Minibinder design against the RNA polymerase sigma-24 subunit RpoE

The target is RpoE from Eubacteriaceae, a sigma factor of the kind that directs bacterial RNA polymerase to promoters. Its site is an extended, mostly helical surface formed by N-terminal and C-terminal parts of the chain.

Target sequence: MGINESNLIKDLKKGKNEAFELIVKEYGNKVYNLIVKMISDREDARDLTQDVFIRVYNNIDFFRGESSFYTWIYSIAVNCSKDYWRKKKEYFSLDNIREISDGENKTESTAETNELRAIIFAEIYKLDTDHREAVILRDVMGFSYSEISEILGVSQGTVKSRISRGRYKLRSCLQSLNVYEGGNKDGS

Starting binder, 65 residues: MLTEREVLQYVIFRILNGDDEDDSPLPTRDYFDSEPIDDDFPKKLLRRIIRKLKKSGKGGDFKLR

The two are predicted to dock like this:
Amino acid sequence: MGINESNLIKDLKKGKNEAFELIVKEYGNKVYNLIVKMISDREDARDLTQDVFIRVYNNIDFFRGESSFYTWIYSIAVNCSKDYWRKKKEYFSLDNIREISDGENKTESTAETNELRAIIFAEIYKLDTDHREAVILRDVMGFSYSEISEILGVSQGTVKSRISRGRYKLRSCLQSLNVYEGGNKDGS
Amino acid sequence: MLTEREVLQYVIFRILNGDDEDDSPLPTRDYFDSEPIDDDFPKKLLRRIIRKLKKSGKGGDFKLR
Repeated sequence: MGINESNLIKDLKKGKNEAFELIVKEYGNKVYNLIVKMISDREDARDLTQDVFIRVYNNIDFFRGESSFYTWIYSIAVNCSKDYWRKKKEYFSLDNIREISDGENKTESTAETNELRAIIFAEIYKLDTDHREAVILRDVMGFSYSEISEILGVSQGTVKSRISRGRYKLRSCLQSLNVYEGGNKDGS
Repeated sequence: MLTEREVLQYVIFRILNGDDEDDSPLPTRDYFDSEPIDDDFPKKLLRRIIRKLKKSGKGGDFKLR
């Protein structure tokens, strides 16, 4: 947490709404990018992102600095995603996972890349919640184990166990997709 | 900068071959931290949040830009 961020948090606690606007500007994209990987539905991800920041606004007084501010925000995001899954009780179809941009400017994406994304995330979404969260945070989003421990509120040992078990469950399906440098058999 | 295809291939590689020796953030962290949605997304998001807060009786001090 930088000095400017610490001052923004103090200002937000004092009810200075300009501080909240800056926090949304800083974290809005990042929170959305996390949530959309967790739940796959772009419209619901936008709604949940709103909910995250409403919770930040309403609950800033409970933030005591026991973790970094961004891991606190991300913990709220993960909890919103968890609640979303609990309410949906759903199948995922391959069509839902092949999300199409809503008409914004976008980087060029091939049909092959879209298909690869859909297959990977369809398998990730079949995981139990704890394993799914851990694999997404680590292997997709690239958070460190210490960051994931703070976000999920569990020990690093628990984080590593959830990642290992999630990977184990995914390996048989994803191995048929592995054209990446021939796996580990090259030895070089 | 990695392309999305390269990021997805790296995700597969990590799932199949990853070890737990290194606590560092992975290279995908930089991709997703900087992945643009659009330039206006935080502004649009803020407008929607303010509207929701005003409906609940909060947010009367916000100004839209």

The binder's first helix lies along target Leu116, Ile120 and Leu170, its middle passes target Val140 to Tyr145, and its third helix rests on target Phe20, Val24 and Phe53. All structures and binding effects described here are computed, and none is measured. Each trial mutates the binder and is compared with the parent sequence, the best design up to that point.

Trial 1. L8A/I37L/D61E is computed to be unfavorable. Binder Leu8 packs against target Leu116, Arg117 and Ile120, whereas alanine holds no steady contact, and nearby binder Glu4 loses its salt bridge to target Arg117. In the binder's loops, Leu37 keeps target Tyr32 but loses target Asn29, and Glu61 gains a backbone hydrogen bond to target Asn17. Lost packing on the first helix is a plausible cause.

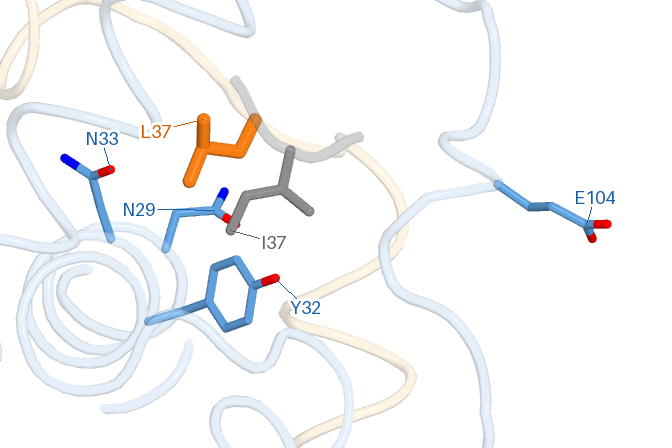
I37L beside target Asn29, Tyr32 and Asn33, with the old side chain gray, the new one orange and target residues blue. Here and below, any dashes link polar atoms that lie close in one sampled model; a bond that most other predictions lack is treated as absent in the text.

Trial 2. I12L/R29Q/F62Y leaves the score essentially unchanged. Binder Leu12 retains target Ile120 but not Leu116. On the binder's second helix, Gln29 gives up arginine's salt bridge to target Glu147 and forms a backbone hydrogen bond with target Met141. Binder Tyr62 trades packing on target Phe20 for hydrogen bonds to target Glu21 and Tyr57. Gains and losses may cancel.

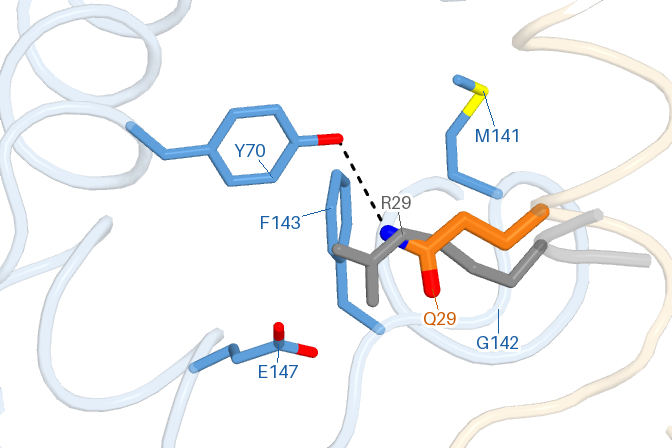
R29Q with target Met141, Gly142, Phe143 and Glu147.

Trial 3. P25E/S34N/D38E is favored by the calculation and becomes the parent sequence. Binder Glu38, in a loop, forms a salt bridge to target Arg46 that the shorter aspartate does not make. Binder position 34 has no steady contact either way. Binder Glu25 loses proline's packing on target Ser144 and sits near the like-charged target Glu147, while binder Asp23 gains a backbone hydrogen bond with target Tyr145. The new bonds could explain the gain, but no mutation is isolated.

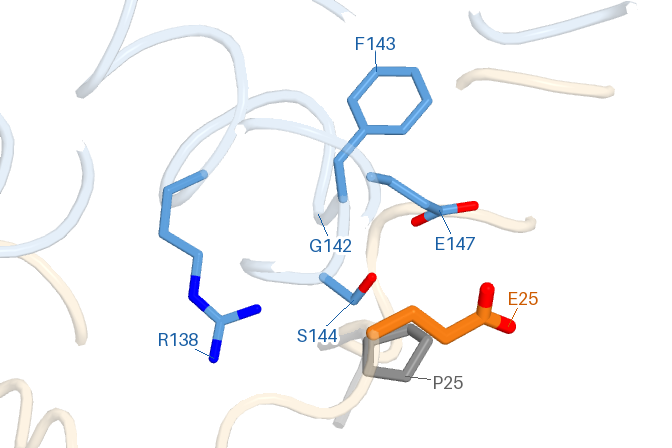
P25E with target Phe143, Ser144 and Glu147.

Trial 4. D23I/F32E is inferior by the score. Binder Ile23 preserves aspartate's backbone bond and packing with target Tyr145. Binder Phe32, on the second helix, lies against target Lys37, Val140 and Met141, but glutamate only grazes target Asn33 and Lys37. Replacing a ring with a charge beside this largely nonpolar patch is the likelier cost.

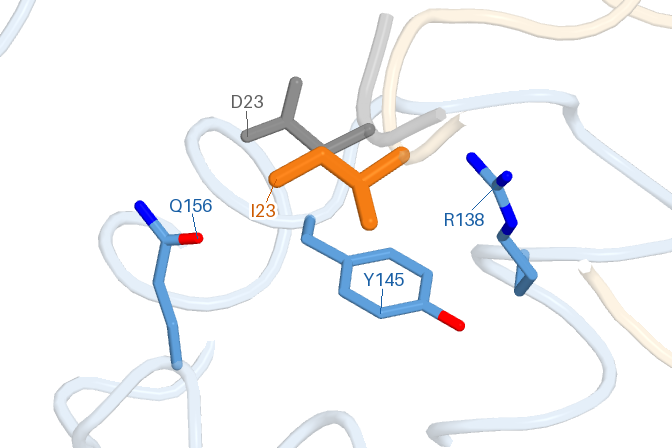
D23I with target Arg138, Tyr145 and Gln156.

Trial 5. For L2M/R14N/I49V, the predicted effect is neutral. Binder position 2 stays clear of the target. Binder Asn14 replaces a salt bridge to target Asp139 with a hydrogen bond to its backbone, and removes a positive charge near target Arg138 and Arg167. On the binder's third helix, Val49 loses target Val24 but still meets target Phe20, Gln50 and Phe53, which may suffice.

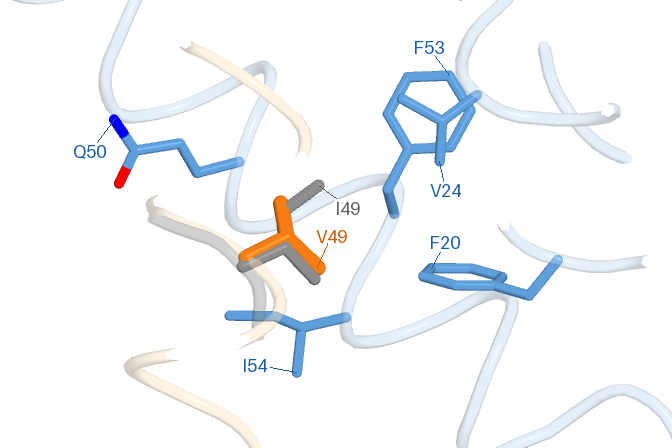
I49V with target Phe20, Val24, Gln50 and Phe53.

Trial 6. D23N/D61T scores on a par with the parent sequence. Binder Asn23 keeps the same contacts with target Tyr145, suggesting that this loop position needs no charge. Binder Thr61 adds a backbone hydrogen bond to target Asn17, while binder Lys58 loses its bonds to target Tyr57 and Asn58.

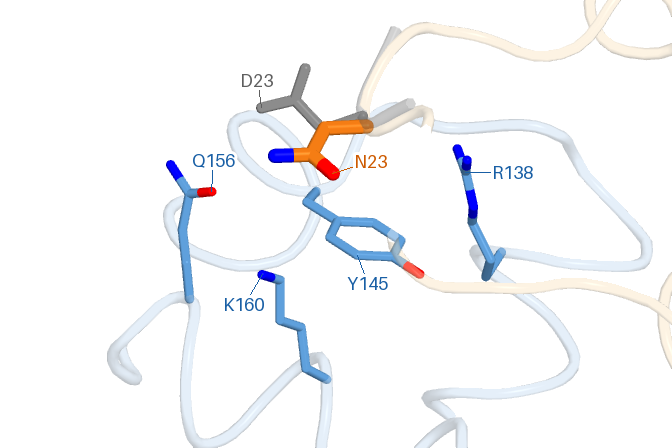
D23N with target Arg138, Tyr145 and Lys160.

Trial 7. The calculation disfavors F41L/F62V. Binder Phe41, at the start of the third helix, spans target Gly28, Asn29, Tyr32 and Arg46, while leucine reaches only Asn29 and Tyr32. Binder Val62 loses the ring's packing on target Asn17, Phe20, Glu21 and Tyr57. Both mutations shrink the contact surface, and their shares of the loss cannot be separated.

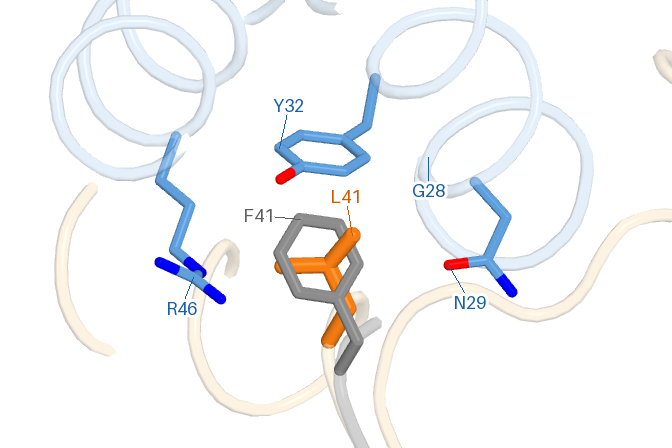
F41L with target Gly28, Asn29, Tyr32 and Arg46.

Trial 8. L46E/K52I/F62L has a negative predicted effect. Binder Leu46 covers target Phe20, Glu21 and Val24, whereas glutamate loses that packing and brings a like charge near Glu21. Binder Ile52 still touches target Ile54 but cannot form lysine's salt bridge to target Asp51. Binder Leu62 meets only target Asn17. Poorer charge matching along the third helix is a reasonable explanation.

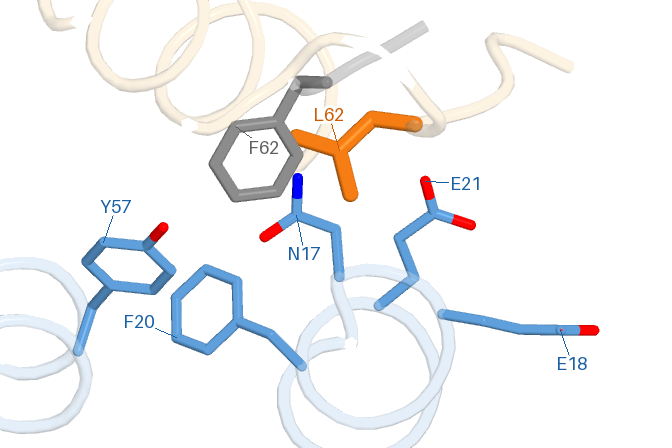
F62L with target Asn17, Phe20, Glu21 and Tyr57.

Trial 9. N17E/L26R/G59L is computed to be unfavorable. Binder Glu17, ending the first helix, makes only glancing contact with target Arg171, much as asparagine does. Binder Arg26 keeps leucine's contacts with target Gly142, but packing on target Arg138 gives way to a close pair of positive charges, a possible penalty. Binder Leu59 finds no steady partner, and removing glycine may also constrain that loop.

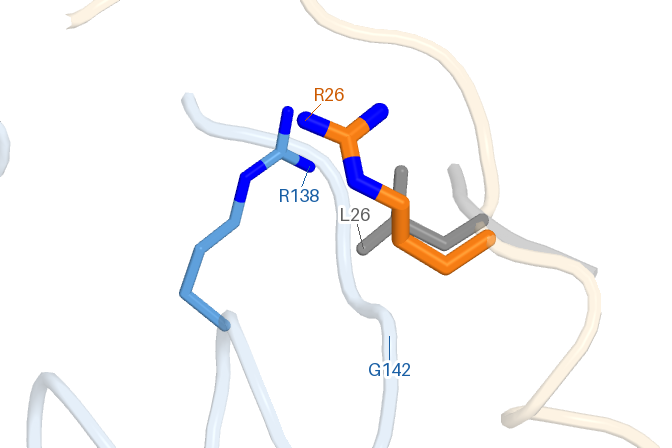
L26R with target Arg138 and Gly142.

Trial 10. R14P/L45S is strongly disfavored by the calculation. Binder Pro14 still touches target Asp139 but loses the salt bridge, and proline probably distorts the first helix, where it cannot donate a backbone hydrogen bond. Binder Ser45 retains only target Gln50 from leucine's contacts with target Val24, Thr49, Gln50 and Phe53. Asparagine is tolerated at binder position 14 in trial 5, so the salt bridge alone is unlikely to explain so large a drop.

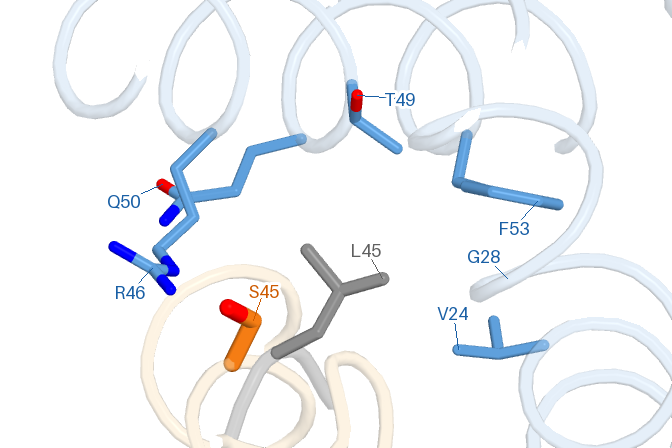
L45S with target Val24, Thr49, Gln50 and Phe53.

Trial 11. R5W/G18S/F32E is far inferior by the score. Binder Trp5 gains packing on target Leu116, and binder Ser18 on target Arg167, where the old residues make only marginal contacts. Binder Glu32 again gives up target Lys37, Val140 and Met141, and binder Glu35 loses its salt bridge to target Lys37. The recurrence implicates F32E, although the contacts do not explain why this drop exceeds that of trial 4.

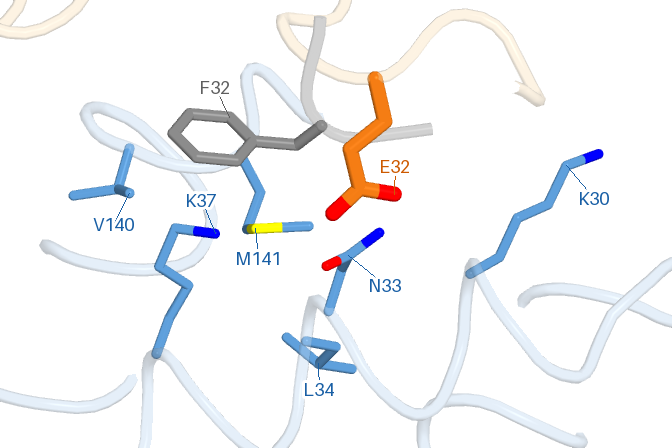
F32E with target Asn33, Lys37, Val140 and Met141.

Trial 12. L26F/L45N/K58R makes no appreciable difference to the score. Binder Phe26 packs on target Arg138 and Gly142 as leucine does, though without the backbone bond, and binder Arg58 keeps lysine's hydrogen bonds to target Tyr57 and Asn58. Binder Asn45 only brushes the surface that leucine fills. A new salt bridge from binder Glu21 to target Lys160 may compensate, or Leu45 may be dispensable, which would point to proline in trial 10.

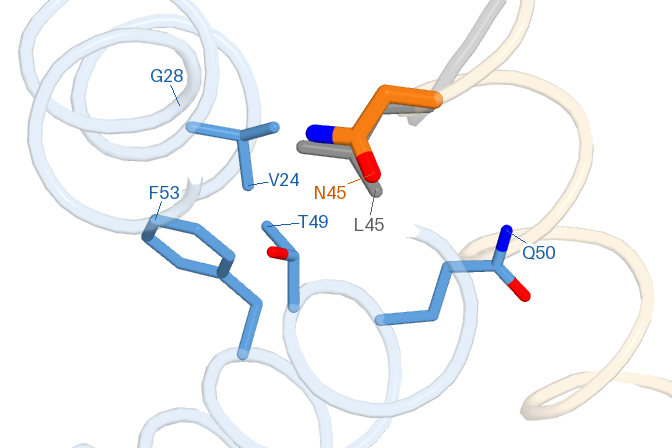
L45N with target Val24, Thr49, Gln50 and Phe53.

Trial 13. N17F/D33E is computed to be favorable and is carried forward as the parent sequence. Binder Phe17 packs on target Tyr180, which asparagine scarcely reaches. On the binder's second helix, Glu33 keeps aspartate's contact with target Lys30 and adds packing on target Phe143, a hydrogen bond to target Tyr74 and a backbone bond to target Asn33. Binder Glu35 gains a salt bridge to target Arg117, while binder Arg14 and Asp20 lose theirs. Aromatic packing and the longer acid's reach could each contribute.

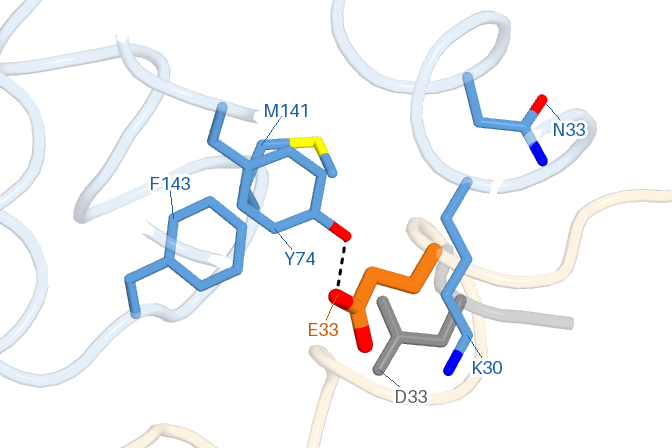
D33E with target Lys30, Asn33, Tyr74 and Phe143.

Trial 14. The calculation is indifferent to F13R/D61N. Binder Phe13 only skims target Tyr180, and arginine makes no steady contact. Binder position 61 remains at the fringe of target Asn17. Both positions seem peripheral, leaving little to lose.

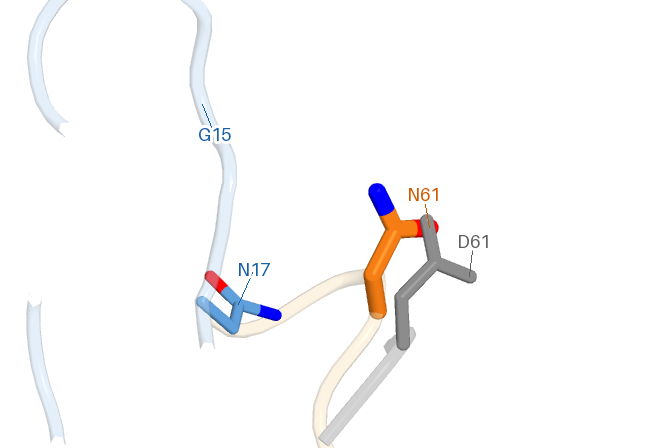
D61N with target Gly15 and Asn17.

Trial 15. For R14Y/I15N/I37V, the predicted effect is negative. Binder Tyr14 loses arginine's contact with target Asp139. Binder Asn15 hydrogen bonds to the backbone of that aspartate but abandons isoleucine's packing on target Leu170 and Leu174. Binder Val37 keeps target Asn29 and Tyr32 and loses target Asn33. A polar amide probably suits the two leucines poorly, though the other losses may matter too.

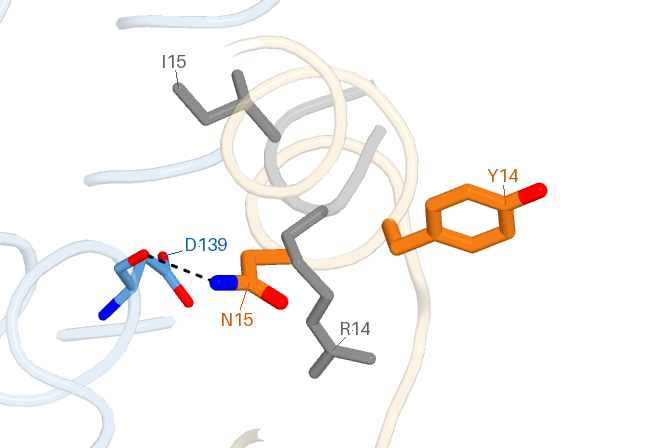
I15N and R14Y near target Asp139, with the old binder laid onto the new pose.

Trial 16. I15Y/F32Y/G59S is computed to be highly unfavorable. Binder Tyr15 reaches target Ile124 and keeps target Asp139 and Leu170, but loses target Leu174. Binder Tyr32 retains phenylalanine's packing, and binder Ser59 has no steady contact. Binder Phe17 comes away from target Tyr180, and binder Glu33 from target Phe143. The contacts only partly explain the drop; crowding at position 15, poorly accommodated hydroxyls and loss of the loop glycine are all possible.

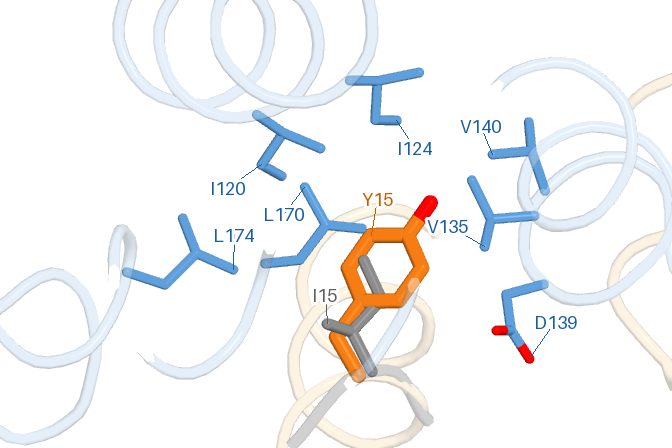
I15Y with target Ile124, Asp139, Leu170 and Leu174.

Trial 17. L46F/D61N/F62L is level with the parent sequence by the score. Binder Phe46 covers target Phe20, Glu21 and Val24 just as leucine does, and binder Asn61 stays peripheral. Binder Leu62 holds no steady contact, so the ring at that position appears nonessential, at least alongside Phe46.

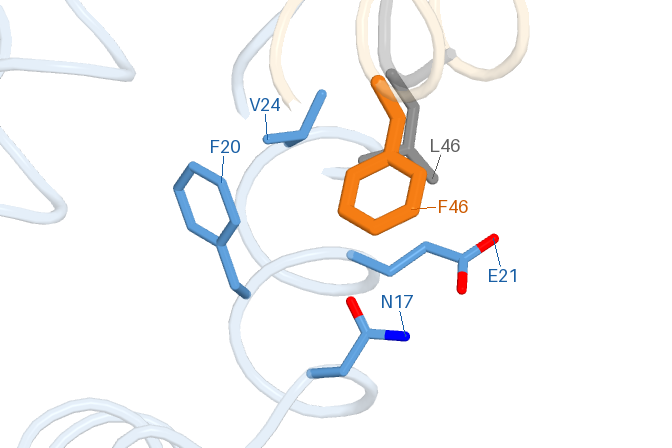
L46F with target Phe20, Glu21 and Val24.

Trial 18. P42D/L46F/F62L has a neutral predicted effect. Binder Asp42 rests against target Lys25, where proline has only faint contacts with target Val24 and Asn29. Binder Phe46 again preserves leucine's packing, and binder Leu62 touches target Asn17 and Tyr57. Two neutral trials containing F62L suggest that L46E or K52I contributes more to the loss in trial 8.

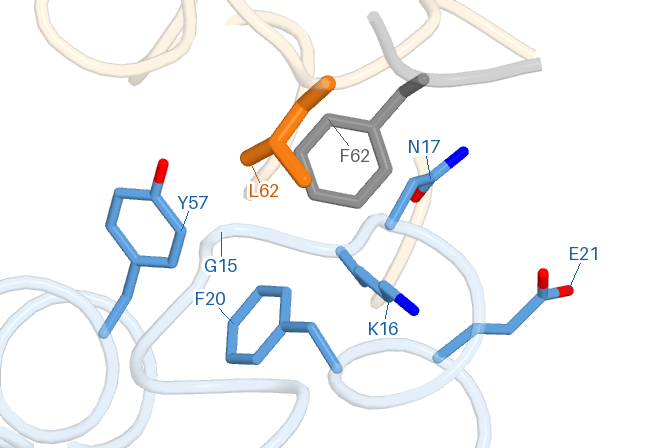
F62L with target Asn17, Phe20, Glu21 and Tyr57.

The best design overall is that of trial 13, carrying N17F/P25E/D33E/S34N/D38E. It is superior to the starting binder by the score, and its interface is predicted with confidence.

Final sequence: MLTEREVLQYVIFRILFGDDEDDSELPTRDYFENEPIEDDFPKKLLRRIIRKLKKSGKGGDFKLR

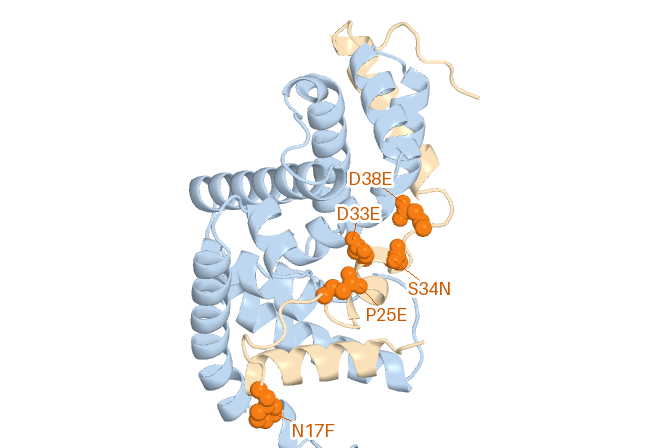
The final complex, with the target pale blue, the binder pale orange and side chains that differ from the start as orange spheres.

The predictions favor nonpolar side chains at several separate patches, although every inference rests on combined mutations. On the binder's first helix, they favor Leu8 against target Leu116 and Ile120, Ile15 against target Leu170 and Leu174, and Phe17 against target Tyr180. Binder Phe32 suits target Val140 and Met141. On the binder's third helix, Phe41 suits target Tyr32, leucine or phenylalanine at 46 covers target Phe20 and Val24, and isoleucine or valine at 49 meets target Phe53.

Among polar contacts, the predictions favor designs with binder Glu33 reaching target Tyr74, binder Glu38 paired with target Arg46, and binder Lys52 paired with target Asp51. Binder positions 2, 13, 23 and 61 appear permissive, and 45 and 62 tolerate some loss of contact. The disfavored designs suggest avoiding proline within the binder's first helix, alanine at 8, asparagine or tyrosine at 15, arginine at 26, and glutamate at 32 or 46. Caution also applies to tyrosine at binder position 32 and to replacing binder Ile37 or Gly59, changes seen only in disfavored combinations.